Editing a minibinder against a Flavobacterium DUF3592 protein

The target is a DUF3592 domain-containing protein from Flavobacterium.

Target sequence: MTRTEKILGTLFCLTMVFFIYLSNRDESKNNEMINKSKFTTIAKVYEIKSGKTYTYARFYFFFNQEKYYSGDYVSNDMRKTINRYYRVDLSSVDPKYSKIHLDQEVTDSIEIVKAGFKYK

Starting binder sequence: DKKREILIKRMLIGTKIMLKYIGVRAAKAAIRARGGPKAFPDVLQDLDEAEHELKEQLKEQLLINIYVVYHL

In silico complex, binder last:
């Protein structure tokens, strides 16, 4: 490669690193927002979507009597979580920042109804 | 010249991914301005998934671009 091609290629790689940094900053912001004003409730997983490189759990929860939809990336083989209830941490300031805990299933129907779900 | 052709191809692929990433983030911002997750919850979730996929694709292309620039 010529010196010019190497310089251009290097600048392009730095541009790509910048985009990845912006994406990682958004993930750090999600955790920061949750930890700053943490509220824990119950979410219902209603769909598991799989791509070639990811598995994504779609869930919803209630906060201040309003329904919020969110999602999180999960390990493979999480299809058994569909229609089950799990602990979710969210930001009480902005509930779009959320993190579901698929290792913390909730089966107590009293807690589920108190969280805003219509039935057990 | 083969090396130059490979570099241009990798840069075009990376550029396409970065443009898609910008587009997804712009779409998310527009939807949030118009009512956010209450009005368009499925669309925001689809865009979140697309954004994640593009991030992973960009990480993969970065490694390939580094190899092309410094090993070829």
């Amino acid at each position: 490669m010529t010196r010019t091609e190497k310089i251009l290629g290097t600048l392009f790689c730095l541009t790509m690193v910048f985009f990845i940094y912006l994406s990682n900053r958004d993930e750090s912001k999600n955790n920061e927002m949750i930890n700053k004003s943490k509220f824990t409730t119950i979410a219902k997983v209603y769909e598991i979507k799989s791509g070639k490189t990811y598995t994504y759990a779609r869930f919803y929860f209630f906060f201040n009597q309003e329904k919020y939809y969110s999602g999180d990336y999960v390990s493979n083989d999480m299809r058994k979580t569909i229609n089950r209830y799990y602990r979710v941490d969210l930001s009480s300031v902005d509930p779009k920042y959320s993190k579901i805990h698929l290792d913390q299933e909730v089966t107590d129907s009293i807690e589920i109804v108190k969280a805003g779900f219509k039935y057990k | 010249d083969k090396k130059r052709e490979i570099l241009i191809k990798r840069m075009l692929i990376g550029t396409k991914i970065m443009l898609k990433y910008i587009g997804v983030r712009a779409a998310k911002a527009a939807i949030r301005a118009r009512g956010g997750p209450k009005a368009f919850p499925d669309v925001l979730q689809d865009l979140d998934e697309a954004e994640h996929e593009l991030k992973e694709q960009l990480k993969e292309q970065l490694l390939i671009n580094i190899y092309v620039v410094y090993h070829l």

Every structure and outcome described here is a computed prediction, not a measurement.

1. The first step is E51Q, in the binder's second helix, where Glu51 sits near the like charge of target Asp26. The edit comes out ahead in the prediction, and this design becomes the incumbent. Gln51 hydrogen-bonds to Asp26, while binder Tyr21 gains hydrogen bonds to target Ser23 and Asp26, and binder His52 to target Glu27. The amide probably helps by replacing a repulsive charge with a donor of similar size.

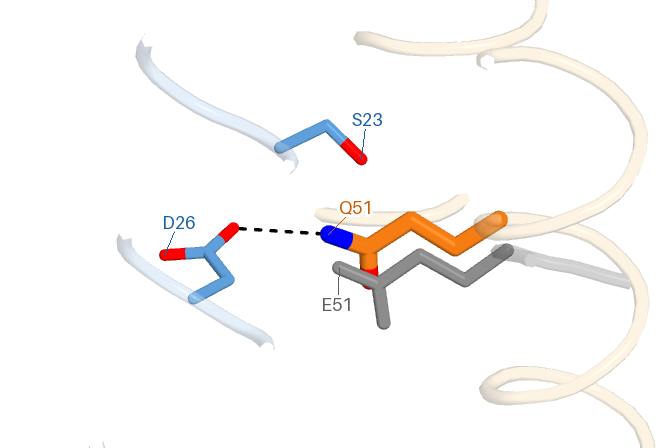
E51Q beside target Ser23 and Asp26, with the old side chain in gray, the new one in orange and target residues in blue. Dashes in these pictures mark polar contacts in a single prediction; the text counts only contacts that most of the models share.

2. Next is A39K+E49I+E56K. Loop residue Ala39 has no lasting contact. In helix 2, Glu49 lies against target Lys49, Tyr54 and Tyr56 and forms salt bridges with Lys49 and Arg58, while Glu56 rests on target Thr53. By the model this design is more likely to bind, so all three edits are kept. Ile49 retains the packing without the salt bridges, Lys56 hydrogen-bonds to the Thr53 backbone, and Lys39 stays free. A hydrophobic side chain may suit the tyrosine rings better, though the credit cannot be divided.

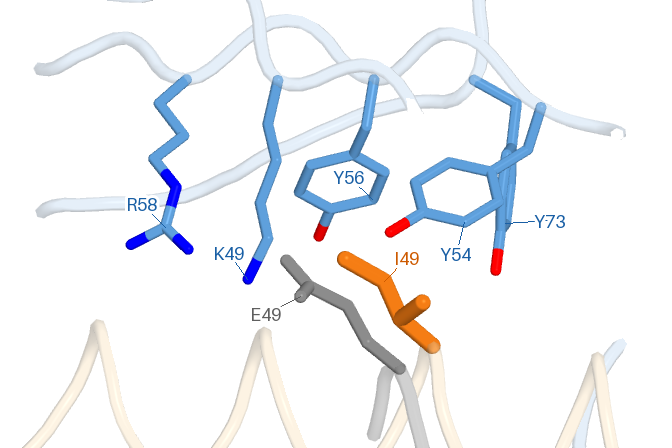
E49I among target Lys49, Tyr54, Tyr56, Arg58 and Tyr73.

3. I49F+I66Y replaces that isoleucine on the tyrosine patch, along with Ile66, which only grazes target Cys13. The pair comes out behind in the prediction. Phe49 keeps both tyrosines but trades target Lys49 for Tyr73, and Tyr66 remains marginal. The ring may fit the patch less well, although either edit could be responsible.

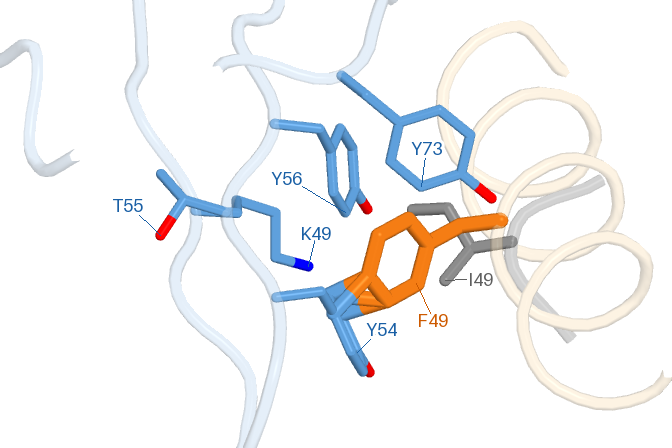
I49F with target Lys49, Tyr54, Tyr56 and Tyr73.

4. L7E+P41Y alters Leu7, which touches target Met1 and Glu5 from helix 1, and Pro41, which meets target Tyr69 early in helix 2. The prediction hardly moves, and the incumbent stays. Glu7 lets go of the target, while Tyr41 keeps Tyr69 and adds target Lys96. A loss at one site may offset a gain at the other.

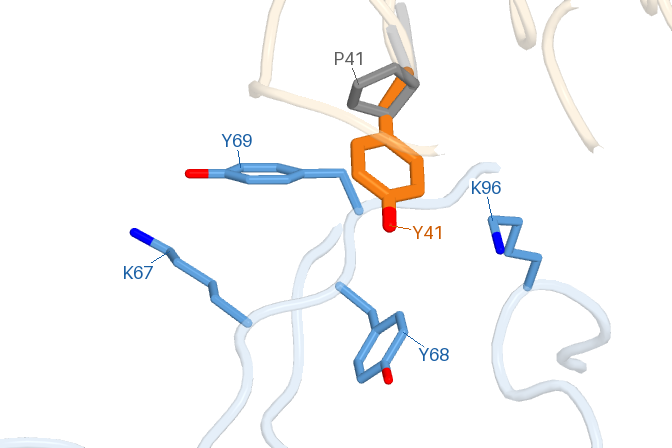
P41Y near target Lys67, Tyr68, Tyr69 and Lys96.

5. Y21L changes a helix 1 tyrosine that leans on target Phe19 and Ser23 and hydrogen-bonds to Asp26 and the Ser23 backbone. It comes out level with the incumbent in the model and is set aside. Leu21 holds only Phe19, which suggests that the tyrosine's hydrogen bonds are dispensable.

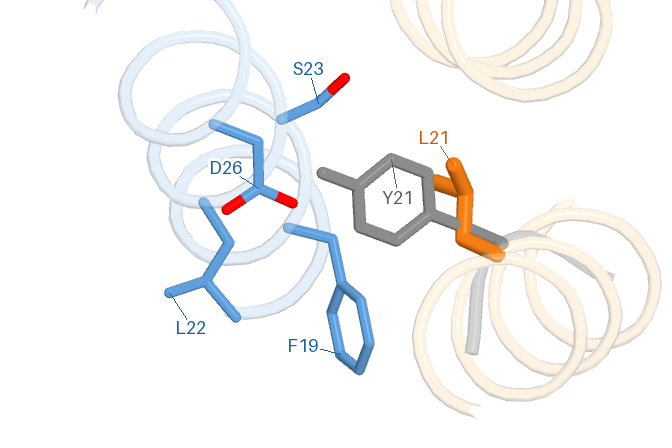
Y21L facing target Phe19, Leu22, Ser23 and Asp26.

6. I22L edits the neighbouring Ile22, also in contact with target Phe19. Predicted binding is essentially unchanged, so isoleucine remains. Leu22 meets the same ring, which apparently accepts either aliphatic shape.

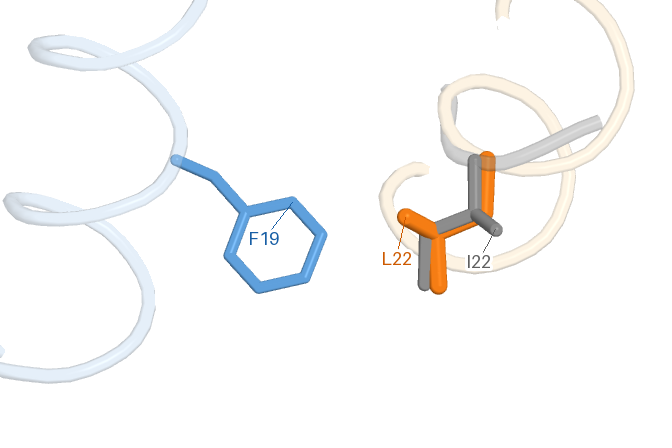
I22L against target Phe19.

7. I49R+H52M takes Ile49 from its place on target Lys49, Tyr54 and Tyr56, and replaces His52, which hydrogen-bonds to target Glu27 and lies against Tyr73. The result is less likely to bind, by the model. Arg49 leaves the patch for Tyr73, and Met52 touches Tyr54 and Tyr73 but loses the Glu27 bond. Repulsion between the arginine and target Lys49 could contribute, as could the missing hydrogen bond.

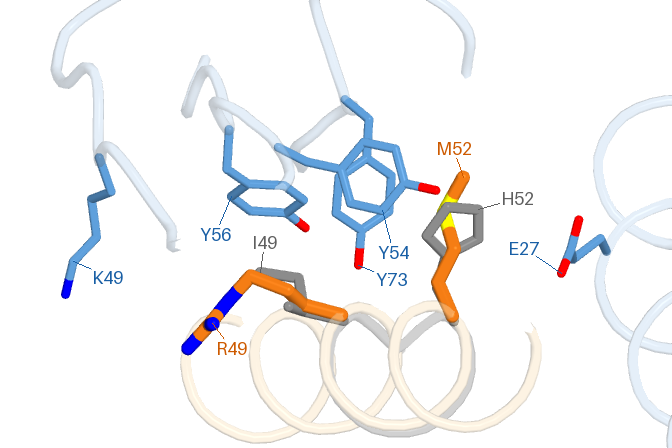
I49R+H52M with target Glu27, Lys49, Tyr54, Tyr56 and Tyr73.

8. M11Q+H52Q+E53G spans both helices. Met11 rests on target Phe12, His52 engages target Glu27 and Tyr73, and Glu53 hydrogen-bonds to target Thr53 while lying along Tyr54. The prediction puts this step behind the incumbent. Gln11 still reaches Phe12, but Gln52 keeps only Tyr73 and Gly53 holds nothing. The lost contacts are a plausible cause, and glycine may also loosen the helix.

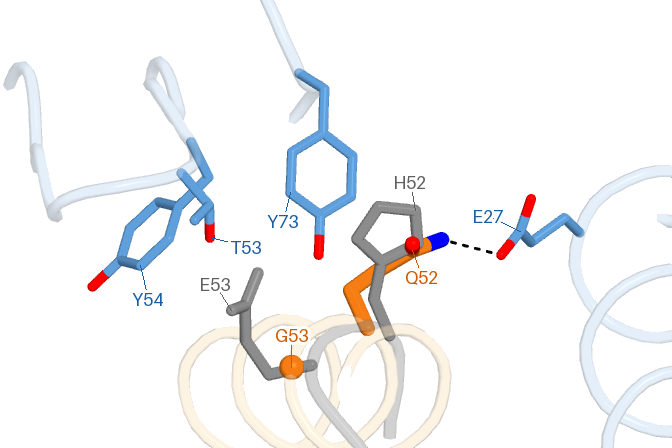
H52Q+E53G beside target Glu27, Thr53, Tyr54 and Tyr73.

9. D42W+E53M+V69Y runs the length of helix 2. Asp42 pairs with target Arg58 and hydrogen-bonds to Tyr46, Glu53 holds target Thr53 and Tyr54, and Val69 sits on target Lys6 and Gly9. Together the edits come out behind in the prediction. Trp42 merely brushes Arg58 and Met53 keeps only Tyr54, whereas Tyr69 adds target Met1 and a hydrogen bond to the Lys6 backbone. Those gains seem not to repay the polar contacts given up.

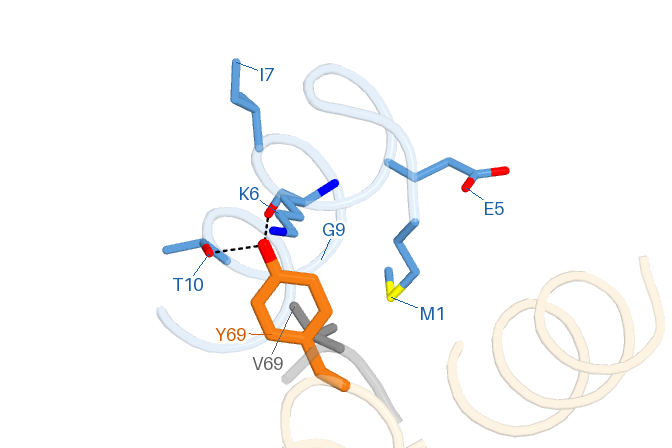
V69Y near target Met1, Lys6, Gly9 and Thr10.

10. L7I+V69A+Y70L involves residues near the binder's termini: Leu7 on target Met1 and Glu5, Val69 on target Lys6 and Gly9, and Tyr70, hydrogen-bonded to target Thr10. The model finds little difference, and none is carried forward. Ile7 retains Met1, while Ala69 and Leu70 make no persistent contact. This end of the interface appears to contribute little.

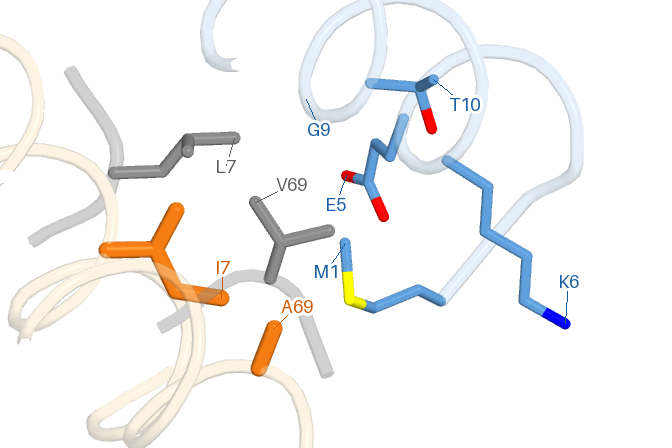
L7I+V69A with target Met1, Glu5, Lys6, Gly9 and Thr10.

11. Y21L+R32E combines edits in helix 1. Tyr21 contacts target Phe19, Ser23 and Asp26, and Arg32 stands near the like charge of target Lys96. This design comes out ahead in the prediction and is the new incumbent. Leu21 again holds just Phe19, while Glu32 forms a salt bridge with Lys96. Since Y21L alone was neutral in step 5, the gain most likely comes from turning repulsion into attraction at position 32.

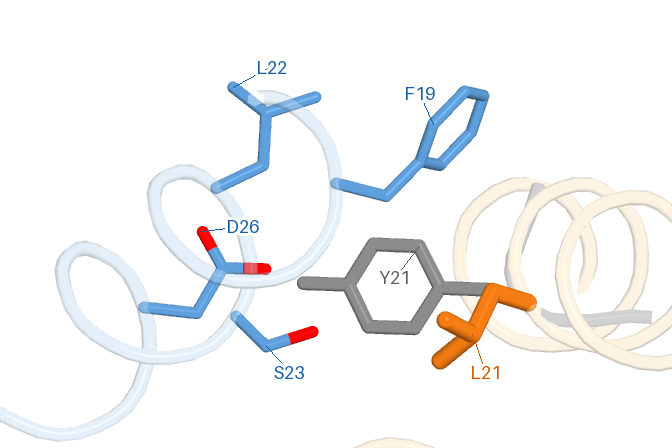
Y21L alongside target Phe19, Leu22, Ser23 and Asp26.

12. K3L+H52G replaces Lys3, which scarcely reaches target Met1, and His52, the partner of target Glu27 and Tyr73. By the model, binding becomes less likely. Leu3 settles against Met1, but Gly52 loses Glu27 and nearly all contact with Tyr73. Each histidine replacement has dropped the Glu27 bond and fallen behind, which implicates that bond, although other edits were always present.

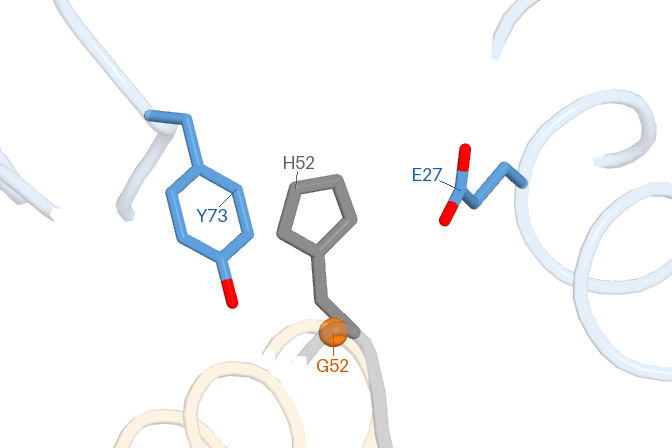
H52G opposite target Glu27 and Tyr73.

13. In L21K+Y70L, the outgoing residues are Leu21, on target Phe19, and Tyr70, bonded to target Thr10. The prediction is about even, leaving the incumbent in place. Lys21 exchanges Phe19 for a hydrogen bond to target Ser23, and Leu70 disengages. Binder Gln51 also loses its bond to target Asp26, so removing the charge may have been the more useful part of step 1.

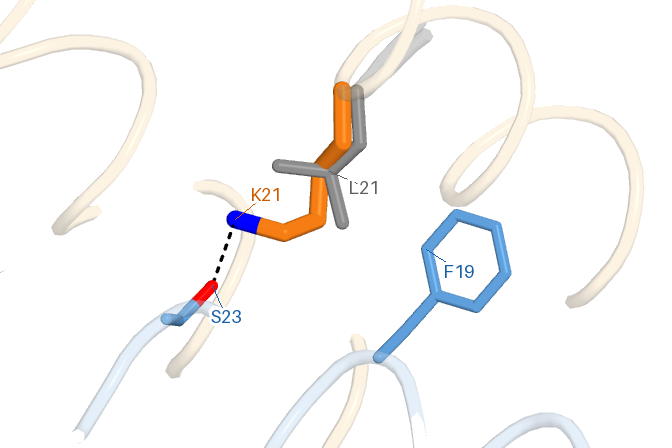
L21K beside target Phe19 and Ser23.

14. I49L+L58V+Y70F makes conservative swaps in helix 2. Ile49 occupies the tyrosine patch, Leu58 touches target Met16, Phe19 and Ile20, and Tyr70 bonds to target Thr10. The combination falls behind in the prediction. Leu49 keeps the isoleucine's partners and adds target Tyr73, Val58 no longer reaches Phe19, and Phe70 lacks the hydroxyl for Thr10. Losing that bond was tolerated before, so suspicion falls on the shorter valine or the altered branching at position 49.

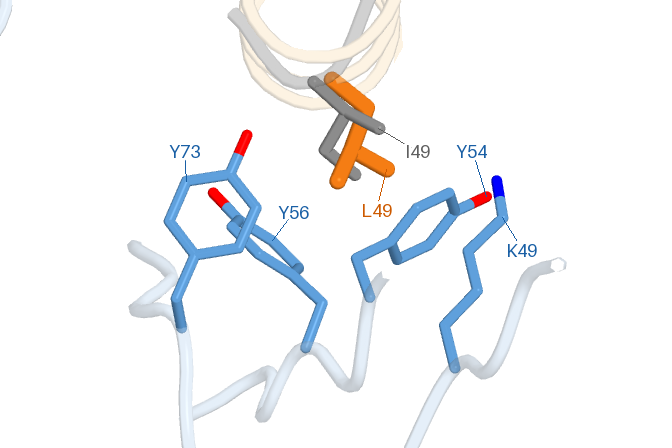
I49L among target Lys49, Tyr54, Tyr56 and Tyr73.

15. E53D removes a methylene from Glu53, which hydrogen-bonds to target Thr53 and lies along Tyr54. The model rates it less likely to bind. Asp53 preserves the charge and the hydrogen bond but loses Tyr54. Glutamate's reach therefore seems to matter, perhaps together with its greater preference for a helix.

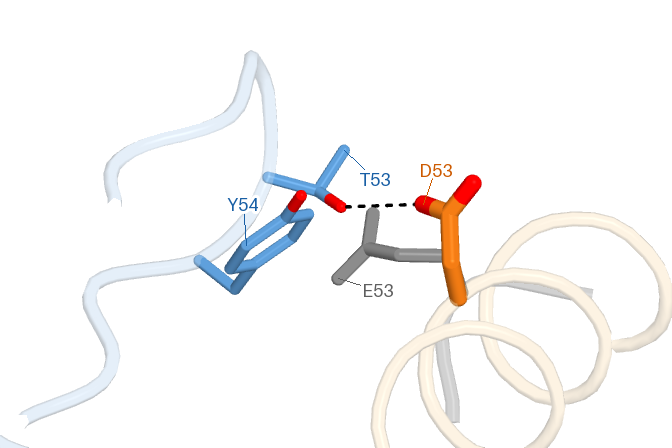
E53D next to target Thr53 and Tyr54.

16. M11T edits the helix 1 methionine resting on target Phe12. It is about as likely to bind, by the model, and Met11 stays. Thr11 still touches the ring, as glutamine did in step 8, so this contact does not seem to require methionine.

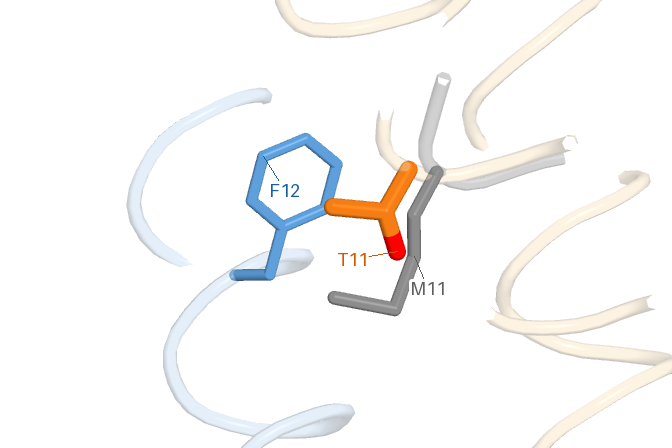
M11T against target Phe12.

17. K38R lies in the connecting loop, where Lys38 forms a salt bridge with target Glu66 and leans on Tyr68. The prediction is effectively a tie, and the incumbent stands. Arg38 keeps both partners and adds a hydrogen bond to the backbone of target Lys67. Either positive side chain appears to serve.

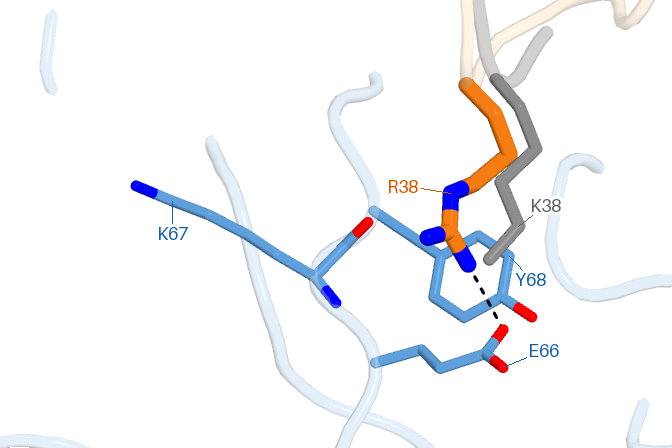
K38R with target Glu66, Lys67 and Tyr68.

The best design is the incumbent from step 11, carrying Y21L+R32E+A39K+E49I+E51Q+E56K. It comes out far ahead of the start in the prediction, and its interface is modelled with confidence.

Final binder sequence: DKKREILIKRMLIGTKIMLKLIGVRAAKAAIEARGGPKKFPDVLQDLDIAQHELKKQLKEQLLINIYVVYHL

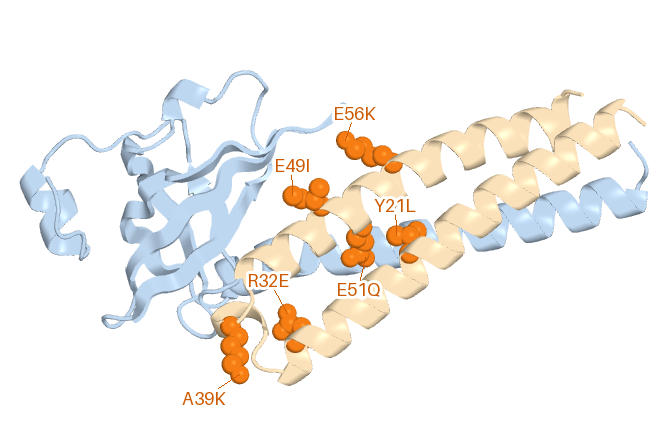
The final complex, with the target in pale blue, the binder in pale orange and side chains that differ from the start as orange spheres.

The predictions favor a binder that respects the target's charges: a neutral amide at position 51 beside target Asp26 and, very likely, an acid at 32 facing target Lys96. Binder Lys38, Asp42, Asp46 and Lys55 supply further salt bridges, though their individual worth is not established. Hydrophobic Met18, Leu21, Ile22, Leu58 and Leu62 cover the target helix from Phe12 to Ile20.

In the middle of helix 2, the favored set is Ile49 on target Lys49, Tyr54 and Tyr56, His52 between target Glu27 and Tyr73, and Glu53 reaching both target Thr53 and Tyr54, with Lys56 also bonding to Thr53. Binder positions 7, 11, 21, 22, 38, 41 and 70 look more permissive. The model argues against restoring like charges at 32 or 51 and against shortening Glu53. Less certainly, because those edits came in combinations, it also disfavors replacing Ile49, His52 or Asp42, or trimming Leu58.